# Antibody Fv designs against a DUF465 domain-containing protein

The binder covered a helical surface of a DUF465 domain-containing protein, where basic, acidic and nonpolar side chains lie close together. Every structure and every effect on binding described here came from a prediction model, with no laboratory testing.

Target: MATEDPGKIAAQLVELRVEHRDLDEAIARLAADRGADELTLKRLKKRKLRIKDMITALESRLIPDLDA

Starting Fv: VH: QVQLQESGPGLVKPSETLSLTCTVSGGSISSDDYSWGWIRQPPGKGLEWIGSIYYEGVTNYNPSLKSRVTISVDTSKNQFSLKMNSMTAADTAVYYCARQDNNLNPDDFGSYGPYIDYWGQGTLVTVSS VL: QSALTQPPSVSGAPGQRVAISCTGSSANPGSPRRVHWYQQLPRTAPKLLIYGSSLRASGVPDRFSGSQSGTSASLVITGLQPEDEADYFCQSGSIVTGLLVFGTGTKVTVL

The two are predicted to dock like this:
């Protein structure tokens, strides 16, 4: 079992939060365009949800398990 | 083991259209986490990403080439293709097809893409009269 | 959009250590967050060497290591071998745009 480095996890979270924000802005811009490609929009939204799941998973690793 | 093989003409006349096909074997082209890409390398020079496509048809292109590039996919043949219009001598290069890993996997810290995990062997395309 | 900057060449004798830098420019919004490395042996296709800045691809010897600090990344080869003579490229990209940006490439010469 690997020992997780909290400093590395925190740095990853900073990066993922920036990517999530950038992706959210890209989705908003594309959704406002009347000629928007629906398949592209669907894929961007799916990636946004995946990044959110990664952020949640990494945030949970920063909180020590008191039962362990 | 996934393998990629480029096919198409090695010689293209100036102003004409390059058409290349990549055949994927040892795995399915239909994947949510991989896209299928084209990269080129002029002789003795560096690598330039051309673009990629997901199996459902969603494309991403290098902005500098977008006006003359079309990438397409045929899932029934497990193939994807590159068309590049208005070829010039500056487009002479080895052309590679590739699998681009775009997966966002929390199980492996910071190992997420995009990066290329499999390359074709490359095919030299020369633009000459 | 500017490529990632690498030294054009580095050299070392067998057994020595060489390092290859990979840096983004201030004008490049795609400055590396995750840097991946490829080895291209003479007259062959590139192959994945290091991904996620520091993880070795399958079959890559542990004398190859990668690291990253801020917008700068490094590939280090220790115990340099004649078969390490190749071109090495770094690469970053955006999960938003899907754009891949390659470094300018570094030729490693074994003396």
């Amino acid at each position: 079992m690997a020992t997780e480095d909290p400093g590395k996890i925190a740095a990853q979270l900073v990066e993922l939060r920036v990517e999530h924000r950038d992706l959210d802005e890209a989705i908003a811009r594309l959704a406002a365009d009347r000629g928007a490609d629906e398949l592209t929009l669907k894929r961007l939204k799916k990636r946004k949800l995946r990044i959110k799941d990664m952020i949640t998973a990494l945030e949970s690793r920063l909180i020590p398990d008191l039962d362990a | 083991q996934v393998q990629l093989q480029e096919s198409g003409p090695g010689l293209v006349k100036p102003s004409e259209t390059l058409s290349l096909t990549c055949t994927v074997s040892g795995g399915s082209i239909s994947s949510d986490d991989y896209s299928w890409g084209w990269i080129r390398q002029p002789p003795g020079k560096g690598l330039e990403w051309i673009g990629s496509i997901y199996y459902e048809g969603v494309t991403n292109y290098n902005p500098s080439l977008k006006s003359r590039v079309t990438i397409s996919v045929d899932t029934s043949k497990n193939q994807f293709s590159l068309k590049m219009n208005s070829m010039t001598a500056a487009d002479t290069a080895v052309y590679y097809c590739a699998r681009q890993d775009n997966n966002l996997n929390p199980d492996d810290f910071g190992s997420y893409g995009p990066y290329i995990d499999y390359w074709g062997q490359g095919t030299l395309v020369t633009v000459s009269s | 959009q500017s490529a990632l900057t690498q030294p054009p060449s580095v050299s070392g004798a067998p057994g020595q250590r060489v390092a290859i830098s990979c840096t983004g420019s201030s004008a490049n919004p795609g400055s590396p967050r995750r840097v991946h490395w490829y080895q291209q042996l003479p007259r062959t296709a590139p192959k994945l060497l290091i991904y996620g800045s520091s993880l070795r691809a399958s079959g890559v010897p542990d004398r190859f290591s990668g690291s990253q600090s801020g917008t700068s990344a490094s590939l280090v080869i220790t115990g340099l071998q004649p078969e390490d003579e190749a071109d090495y490229f770094c690469q970053s990209g955006s999960i938003v745009t899907g754009l891949l940006v390659f470094g300018t490439g570094t030729k490693v010469t074994v003396l």

Residues are numbered sequentially along each chain, without an antibody numbering scheme. Binder residues are marked VH or VL, and all others belong to the target. Each mutant was made from, and compared with, the best design so far, called the working design.

## VH Tyr55→Asp and VH Asn102→Gly

VH Tyr55 in CDR-H2 only grazed Arg43, while VH Asn102 in CDR-H3 formed a backbone hydrogen bond with Arg47. The mutant underperformed in silico and was dropped. Both contacts survived, but VH Asp32 lost its salt bridge to Arg43, and VL Ile95 lost its contacts with Arg47 and Ile51. Glycine may have loosened the loop, although either change could have been responsible.

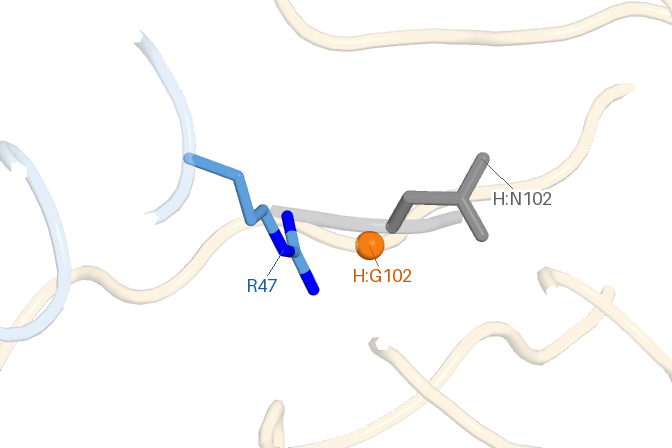
VH Asn102→Gly beside Arg47, with the old side chain gray, the new one orange and target residues blue. Throughout, dashed lines are the polar contacts of just the one model drawn; the text goes by what most predictions agree on, which may be fewer bonds.

## VH Tyr54→Glu and VL Val96→Trp

VH Tyr54 in CDR-H2 lay against Arg43, and VL Val96 in CDR-L3 against Leu23. Predicted binding was greatly reduced, and the model could not place the antibody reliably. Glutamate may have been a poor substitute for a ring resting on arginine, or tryptophan may have been too bulky.

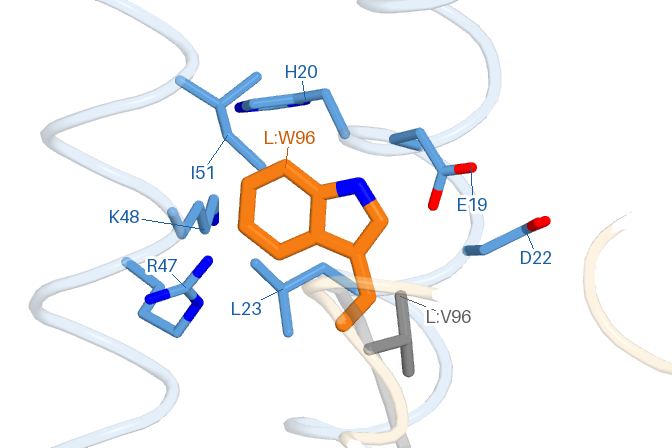
VL Val96→Trp overlaid on the earlier pose, near Glu19, Asp22, Leu23 and Arg47.

## VH Tyr54→Asp and VH Leu104→Met

The ring on Arg43 was changed together with VH Leu104, which nestled among Arg47, Arg50, Ile51 and Met54. The pair was predicted to be severely damaging, leaving no dependable pose. Methionine preserves nonpolar character, so the lost ring seemed the likelier cause, though leucine's branched shape may also have mattered.

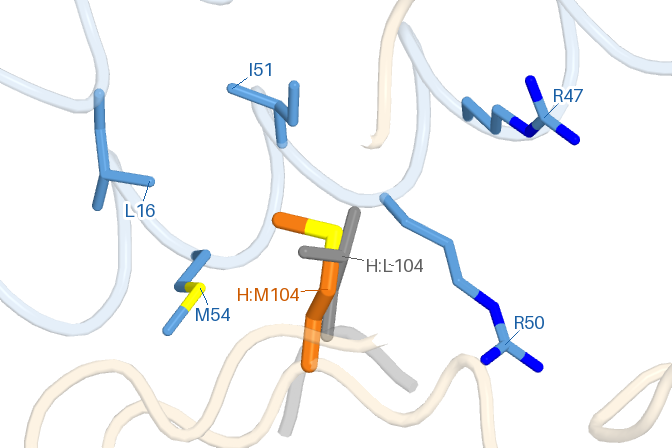
VH Leu104→Met among Leu16, Arg47, Arg50, Ile51 and Met54.

## VH Tyr55→Arg and VH Glu56→Ile

VH Tyr55 brushed Arg43, and its neighbor VH Glu56 formed a salt bridge with it. This mutant was far inferior by the score, and its binding mode was unresolved. Removing an acid while adding a base probably made CDR-H2 a poor electrostatic match for the arginine.

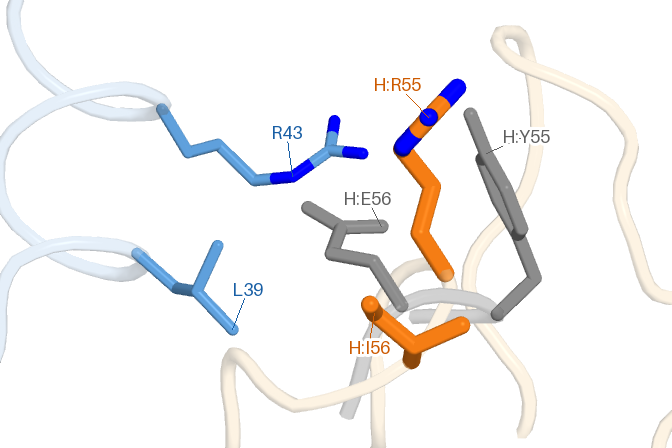
VH Tyr55→Arg and VH Glu56→Ile overlaid on the earlier pose, with Leu39 and Arg43.

## VH Phe109→Leu

VH Phe109 in CDR-H3 touched Glu4, Ile9, Leu58 and Arg61. The mutant outperformed the starting Fv in silico and became the working design. Leucine kept Leu58 and Arg61, exchanged the other partners for Met54 and Ala57, and formed a backbone hydrogen bond with Gln12. Better seating on this largely nonpolar patch apparently outweighed the loss of a salt bridge between VL Arg34 and Glu15.

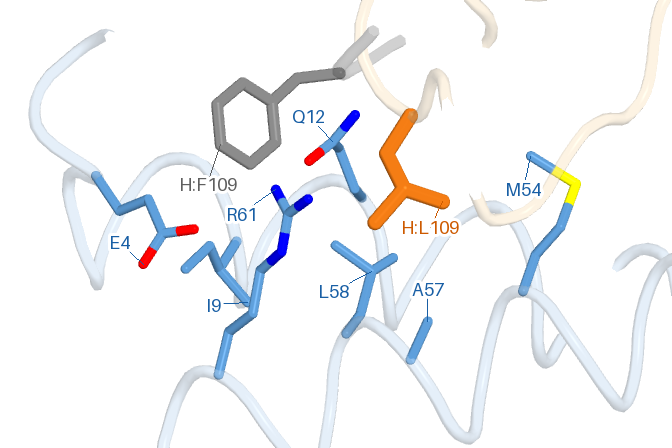
VH Phe109→Leu with Glu4, Ile9, Gln12, Met54, Ala57, Leu58 and Arg61.

## VH Tyr54→Gln and VH Tyr112→Lys

VH Tyr54 rested on Arg43, while VH Tyr112 in CDR-H3 hydrogen-bonded to Glu15 and leaned on Met54. Predicted binding fell sharply, and no trustworthy pose emerged. Lysine could in principle pair with Glu15, but neither replacement offered a flat ring for packing, which may explain the result.

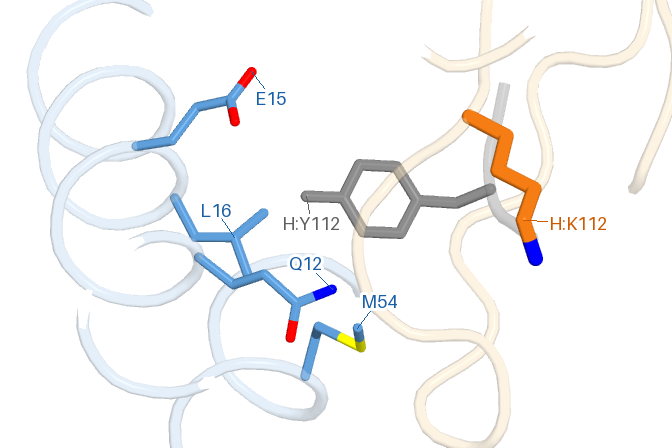
VH Tyr112→Lys near Gln12, Glu15, Leu16 and Met54.

## VH Asp32→Trp and VH Asn103→Ser

VH Asp32 in CDR-H1 formed salt bridges with Arg43 and Lys46, plus a backbone hydrogen bond with Arg43. VH Asn103 had no lasting target contact. The changes were predicted to be advantageous, and both were carried forward.

Tryptophan kept the backbone bond and lay across Arg43, Lys46 and Arg50, while serine stayed clear of the target. VH Val58 also reached Arg43, and VL Val96 gained Glu19 and Asp22. A broad ring can cover the long stems of basic side chains and interact with their charges. That plausibly repaid the lost salt bridges, although the tryptophan was never tested alone.

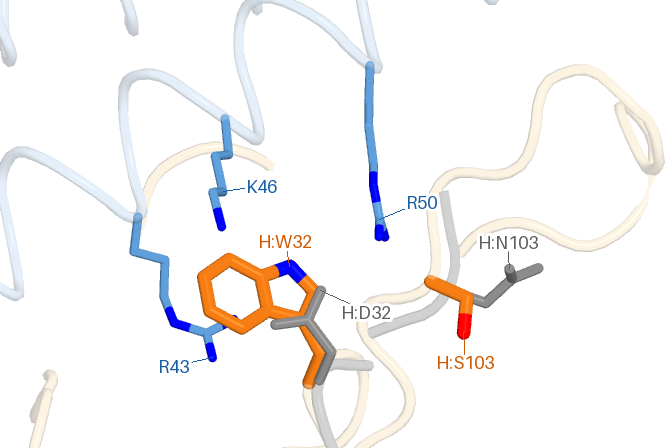
VH Asp32→Trp and VH Asn103→Ser, shown with Arg43, Lys46 and Arg50.

## VH Val58→Ser and VH Tyr112→Phe

VH Val58 in CDR-H2 contacted Leu39, Thr40 and Arg43. VH Tyr112 sat against Gln12, Glu15, Leu16 and Met54, hydrogen-bonding to Glu15. The mutant underperformed badly in silico. Serine merely skimmed Asp37 and Thr40, and phenylalanine retained only Leu16 and Met54. VL Arg34 regained its Glu15 salt bridge, but this apparently could not offset losses that included valine's packing and tyrosine's hydroxyl.

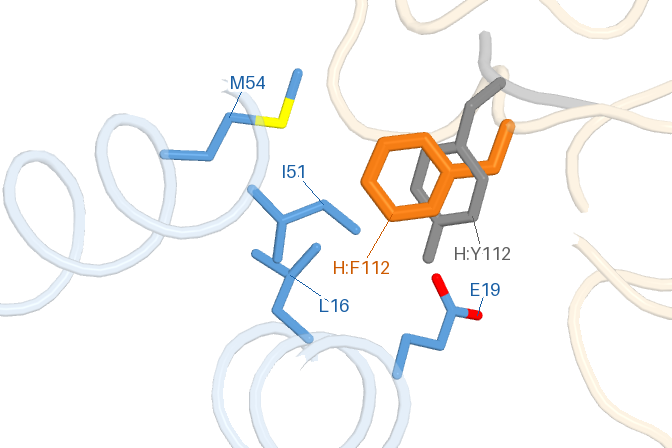
VH Tyr112→Phe with Leu16, Glu19, Ile51 and Met54, the old binder overlaid on the new pose.

## VH Tyr54→Lys and VH Tyr112→Arg

Basic residues replaced the tyrosine on Arg43 and the one touching Gln12, Glu15, Leu16 and Met54. By the score, the result was far inferior to the working design, and the model settled on no convincing complex. Lysine may have been repelled by Arg43, but the loss of both rings, as in the earlier mutant at these positions, could have been enough.

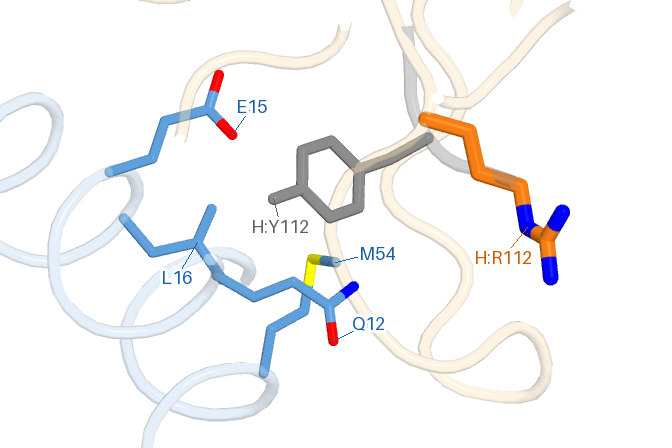
VH Tyr112→Arg overlaid on the earlier pose, with Gln12, Glu15, Leu16 and Met54.

## VH Tyr54→Glu and VH Gly110→Leu

VH Tyr54 covered Arg43, whereas VH Gly110 in CDR-H3 made no consistent contact. Predicted binding was much reduced, with no reliable placement of the Fv. Acidic, neutral and basic replacements of VH Tyr54 had all ended this way, suggesting that its ring mattered more than charge. Each, however, had come with a second change.

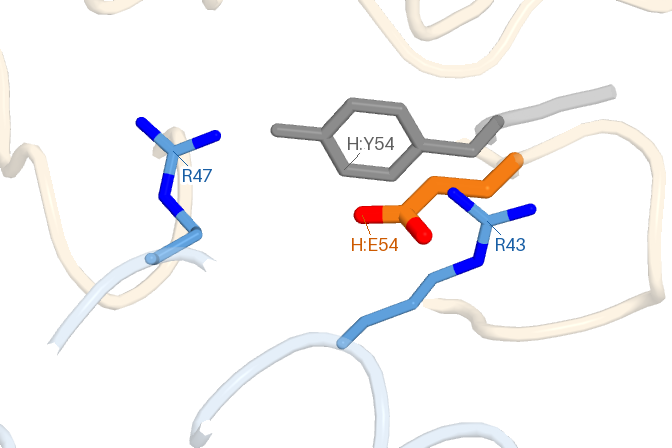
VH Tyr54→Glu beside Arg43 and Arg47.

## VH Asn105→Asp and VL Arg34→Glu

VH Asn105 in CDR-H3 lightly touched Met54. VL Arg34 in CDR-L1 lay against Gln12 and formed a backbone hydrogen bond with Glu15. The pair was predicted to be tolerated, with no clear gain, and was not kept. Aspartate remained marginal, while glutamate kept the backbone bond and hydrogen-bonded to Gln12. The charge reversal probably cost little because the arginine had no salt bridge in this working design.

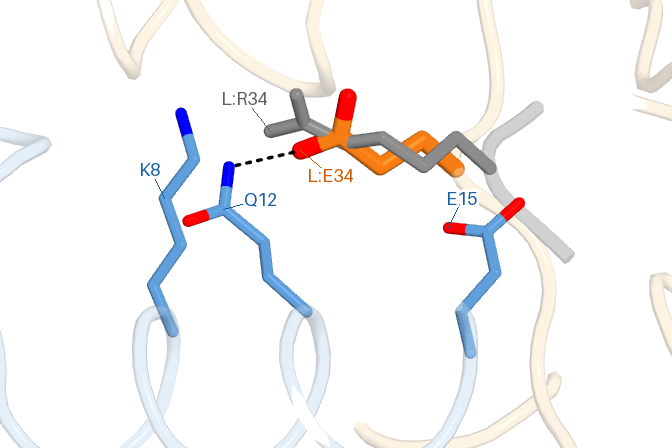
VL Arg34→Glu with Lys8, Gln12 and Glu15.

## VH Asn105→Leu and VL Ser54→Thr

VH Asn105 grazed Met54, and VL Ser54 in CDR-L2 grazed Lys8. In silico, the mutant underperformed by a wide margin. Leucine still only brushed Met54, and threonine made no stable contact, so the local changes explained little. Although VL Arg34 recovered its salt bridge, VH Leu104 lost Arg50, VH Pro106 lost Asp53 and VH Leu109 lost its bond to Gln12, hinting at a disturbed CDR-H3.

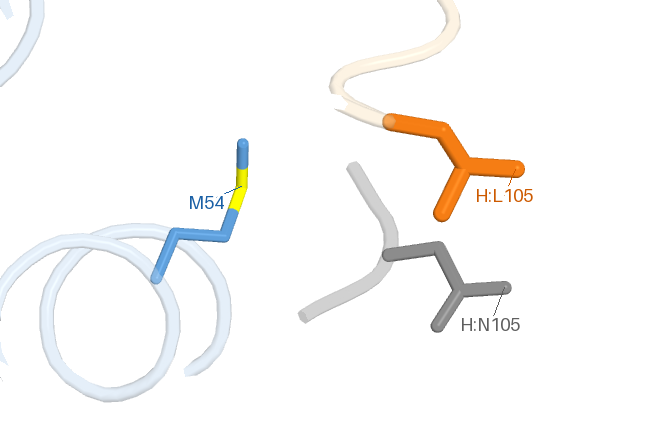
VH Asn105→Leu next to Met54.

## VH Leu109→Phe and VH Gly110→Arg

VH Leu109 sat on Met54, Ala57, Leu58 and Arg61, with a backbone hydrogen bond to Gln12, and VH Gly110 had no persistent partner. Predicted binding was improved, and this mutant became the working design.

The pose shifted. The restored phenylalanine packed on the same residues as leucine, while arginine lay along Gln12 and formed a salt bridge with Glu15. VH Asp108 took up a backbone bond to Gln12, and VH Ser111 hydrogen-bonded to Glu19 and Arg47, though VH Pro106 lost its packing. Since leucine had earlier outperformed phenylalanine, the gain probably came from arginine and the rearranged loop, but the changes were not separated.

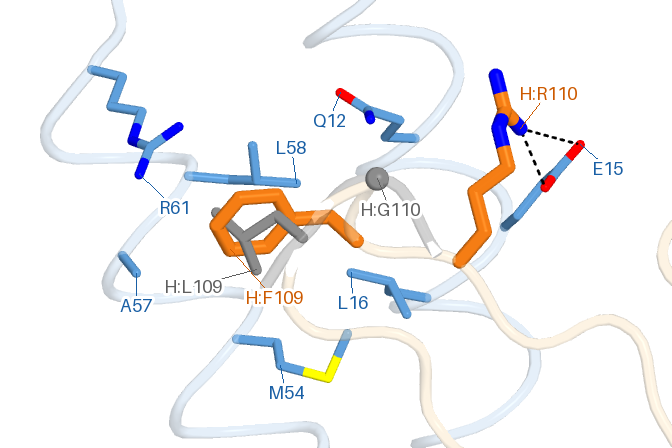
VH Leu109→Phe and VH Gly110→Arg with Gln12, Glu15, Met54, Ala57, Leu58 and Arg61.

## VH Asp33→Gly

VH Asp33 in CDR-H1 formed a salt bridge with Arg50. This single change was predicted to be highly damaging. Glycine made no steady contact, and VH Arg110 also lost Gln12 and Glu15. The aspartate therefore seemed to help position the Fv beyond its own charge pair.

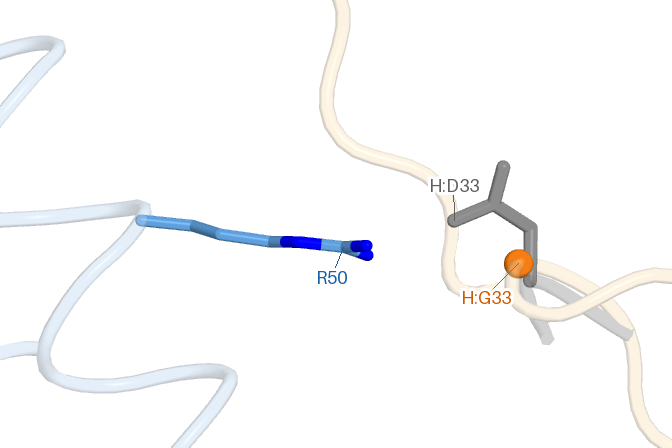
VH Asp33→Gly beside Arg50.

## VH Glu56→Tyr

VH Glu56 was paired with Arg43 through a salt bridge. The mutant was markedly inferior by the score. Tyrosine packed against Leu39 instead, and VH Trp32 lost its backbone bond to Arg43 and its packing on Arg47 and Arg50. Together with the earlier isoleucine mutant, this suggested that the position needed an acid to secure Arg43.

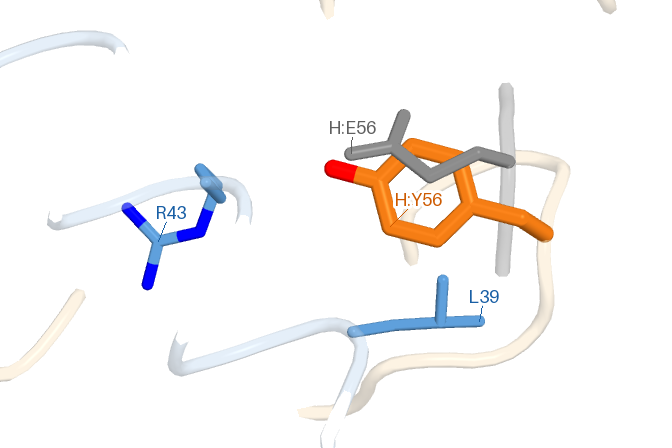
VH Glu56→Tyr with Leu39 and Arg43.

## The resulting design

The best design differed from the start by VH Asp32→Trp, VH Asn103→Ser and VH Gly110→Arg, with VH position 109 back at phenylalanine. It far outperformed the starting Fv in silico, and its interface was modelled with confidence.

Final Fv: VH: QVQLQESGPGLVKPSETLSLTCTVSGGSISSWDYSWGWIRQPPGKGLEWIGSIYYEGVTNYNPSLKSRVTISVDTSKNQFSLKMNSMTAADTAVYYCARQDNSLNPDDFRSYGPYIDYWGQGTLVTVSS VL: QSALTQPPSVSGAPGQRVAISCTGSSANPGSPRRVHWYQQLPRTAPKLLIYGSSLRASGVPDRFSGSQSGTSASLVITGLQPEDEADYFCQSGSIVTGLLVFGTGTKVTVL

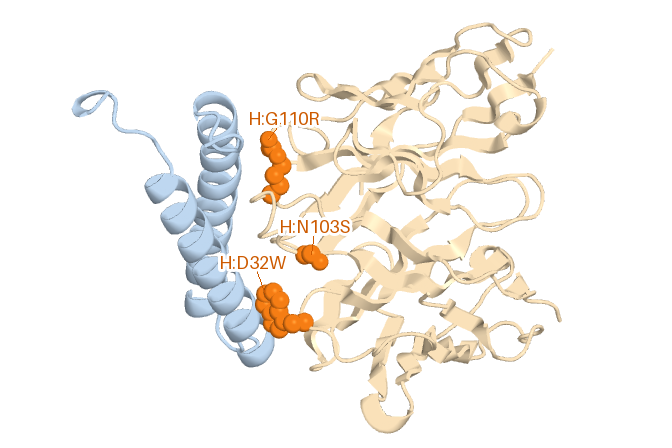
The final complex, with the target pale blue, the binder pale orange and side chains that differ from the start as orange spheres.

## What the predictions favored

On the basic patch of Arg43, Lys46, Arg47 and Arg50, the predictions favored aromatic rings alongside well-placed acids. VH Trp32 and VH Tyr54 supplied packing, while VH Asp33 paired with Arg50 and VH Glu56 with Arg43. The two acids had the clearest support, because each was changed alone.

Nonpolar side chains suited VH Leu104 over Ile51 and Met54, VH Val58 at Leu39 and Thr40, and VL Val96 at Leu23. Either leucine or phenylalanine served at VH position 109 near Leu58. The acidic side favored VH Arg110 at Glu15 and the hydroxyl of VH Ser111 at Glu19, while VL position 34 was more permissive when tested.

The predictions argued against removing either acid or replacing VH Tyr54 with a nonaromatic polar residue. Mutants lacking VH Tyr112 also fared poorly, though always with another change, and that residue was not among the main final contacts. A nearby opposite charge on the target was not, by itself, a good reason to give up a packed ring.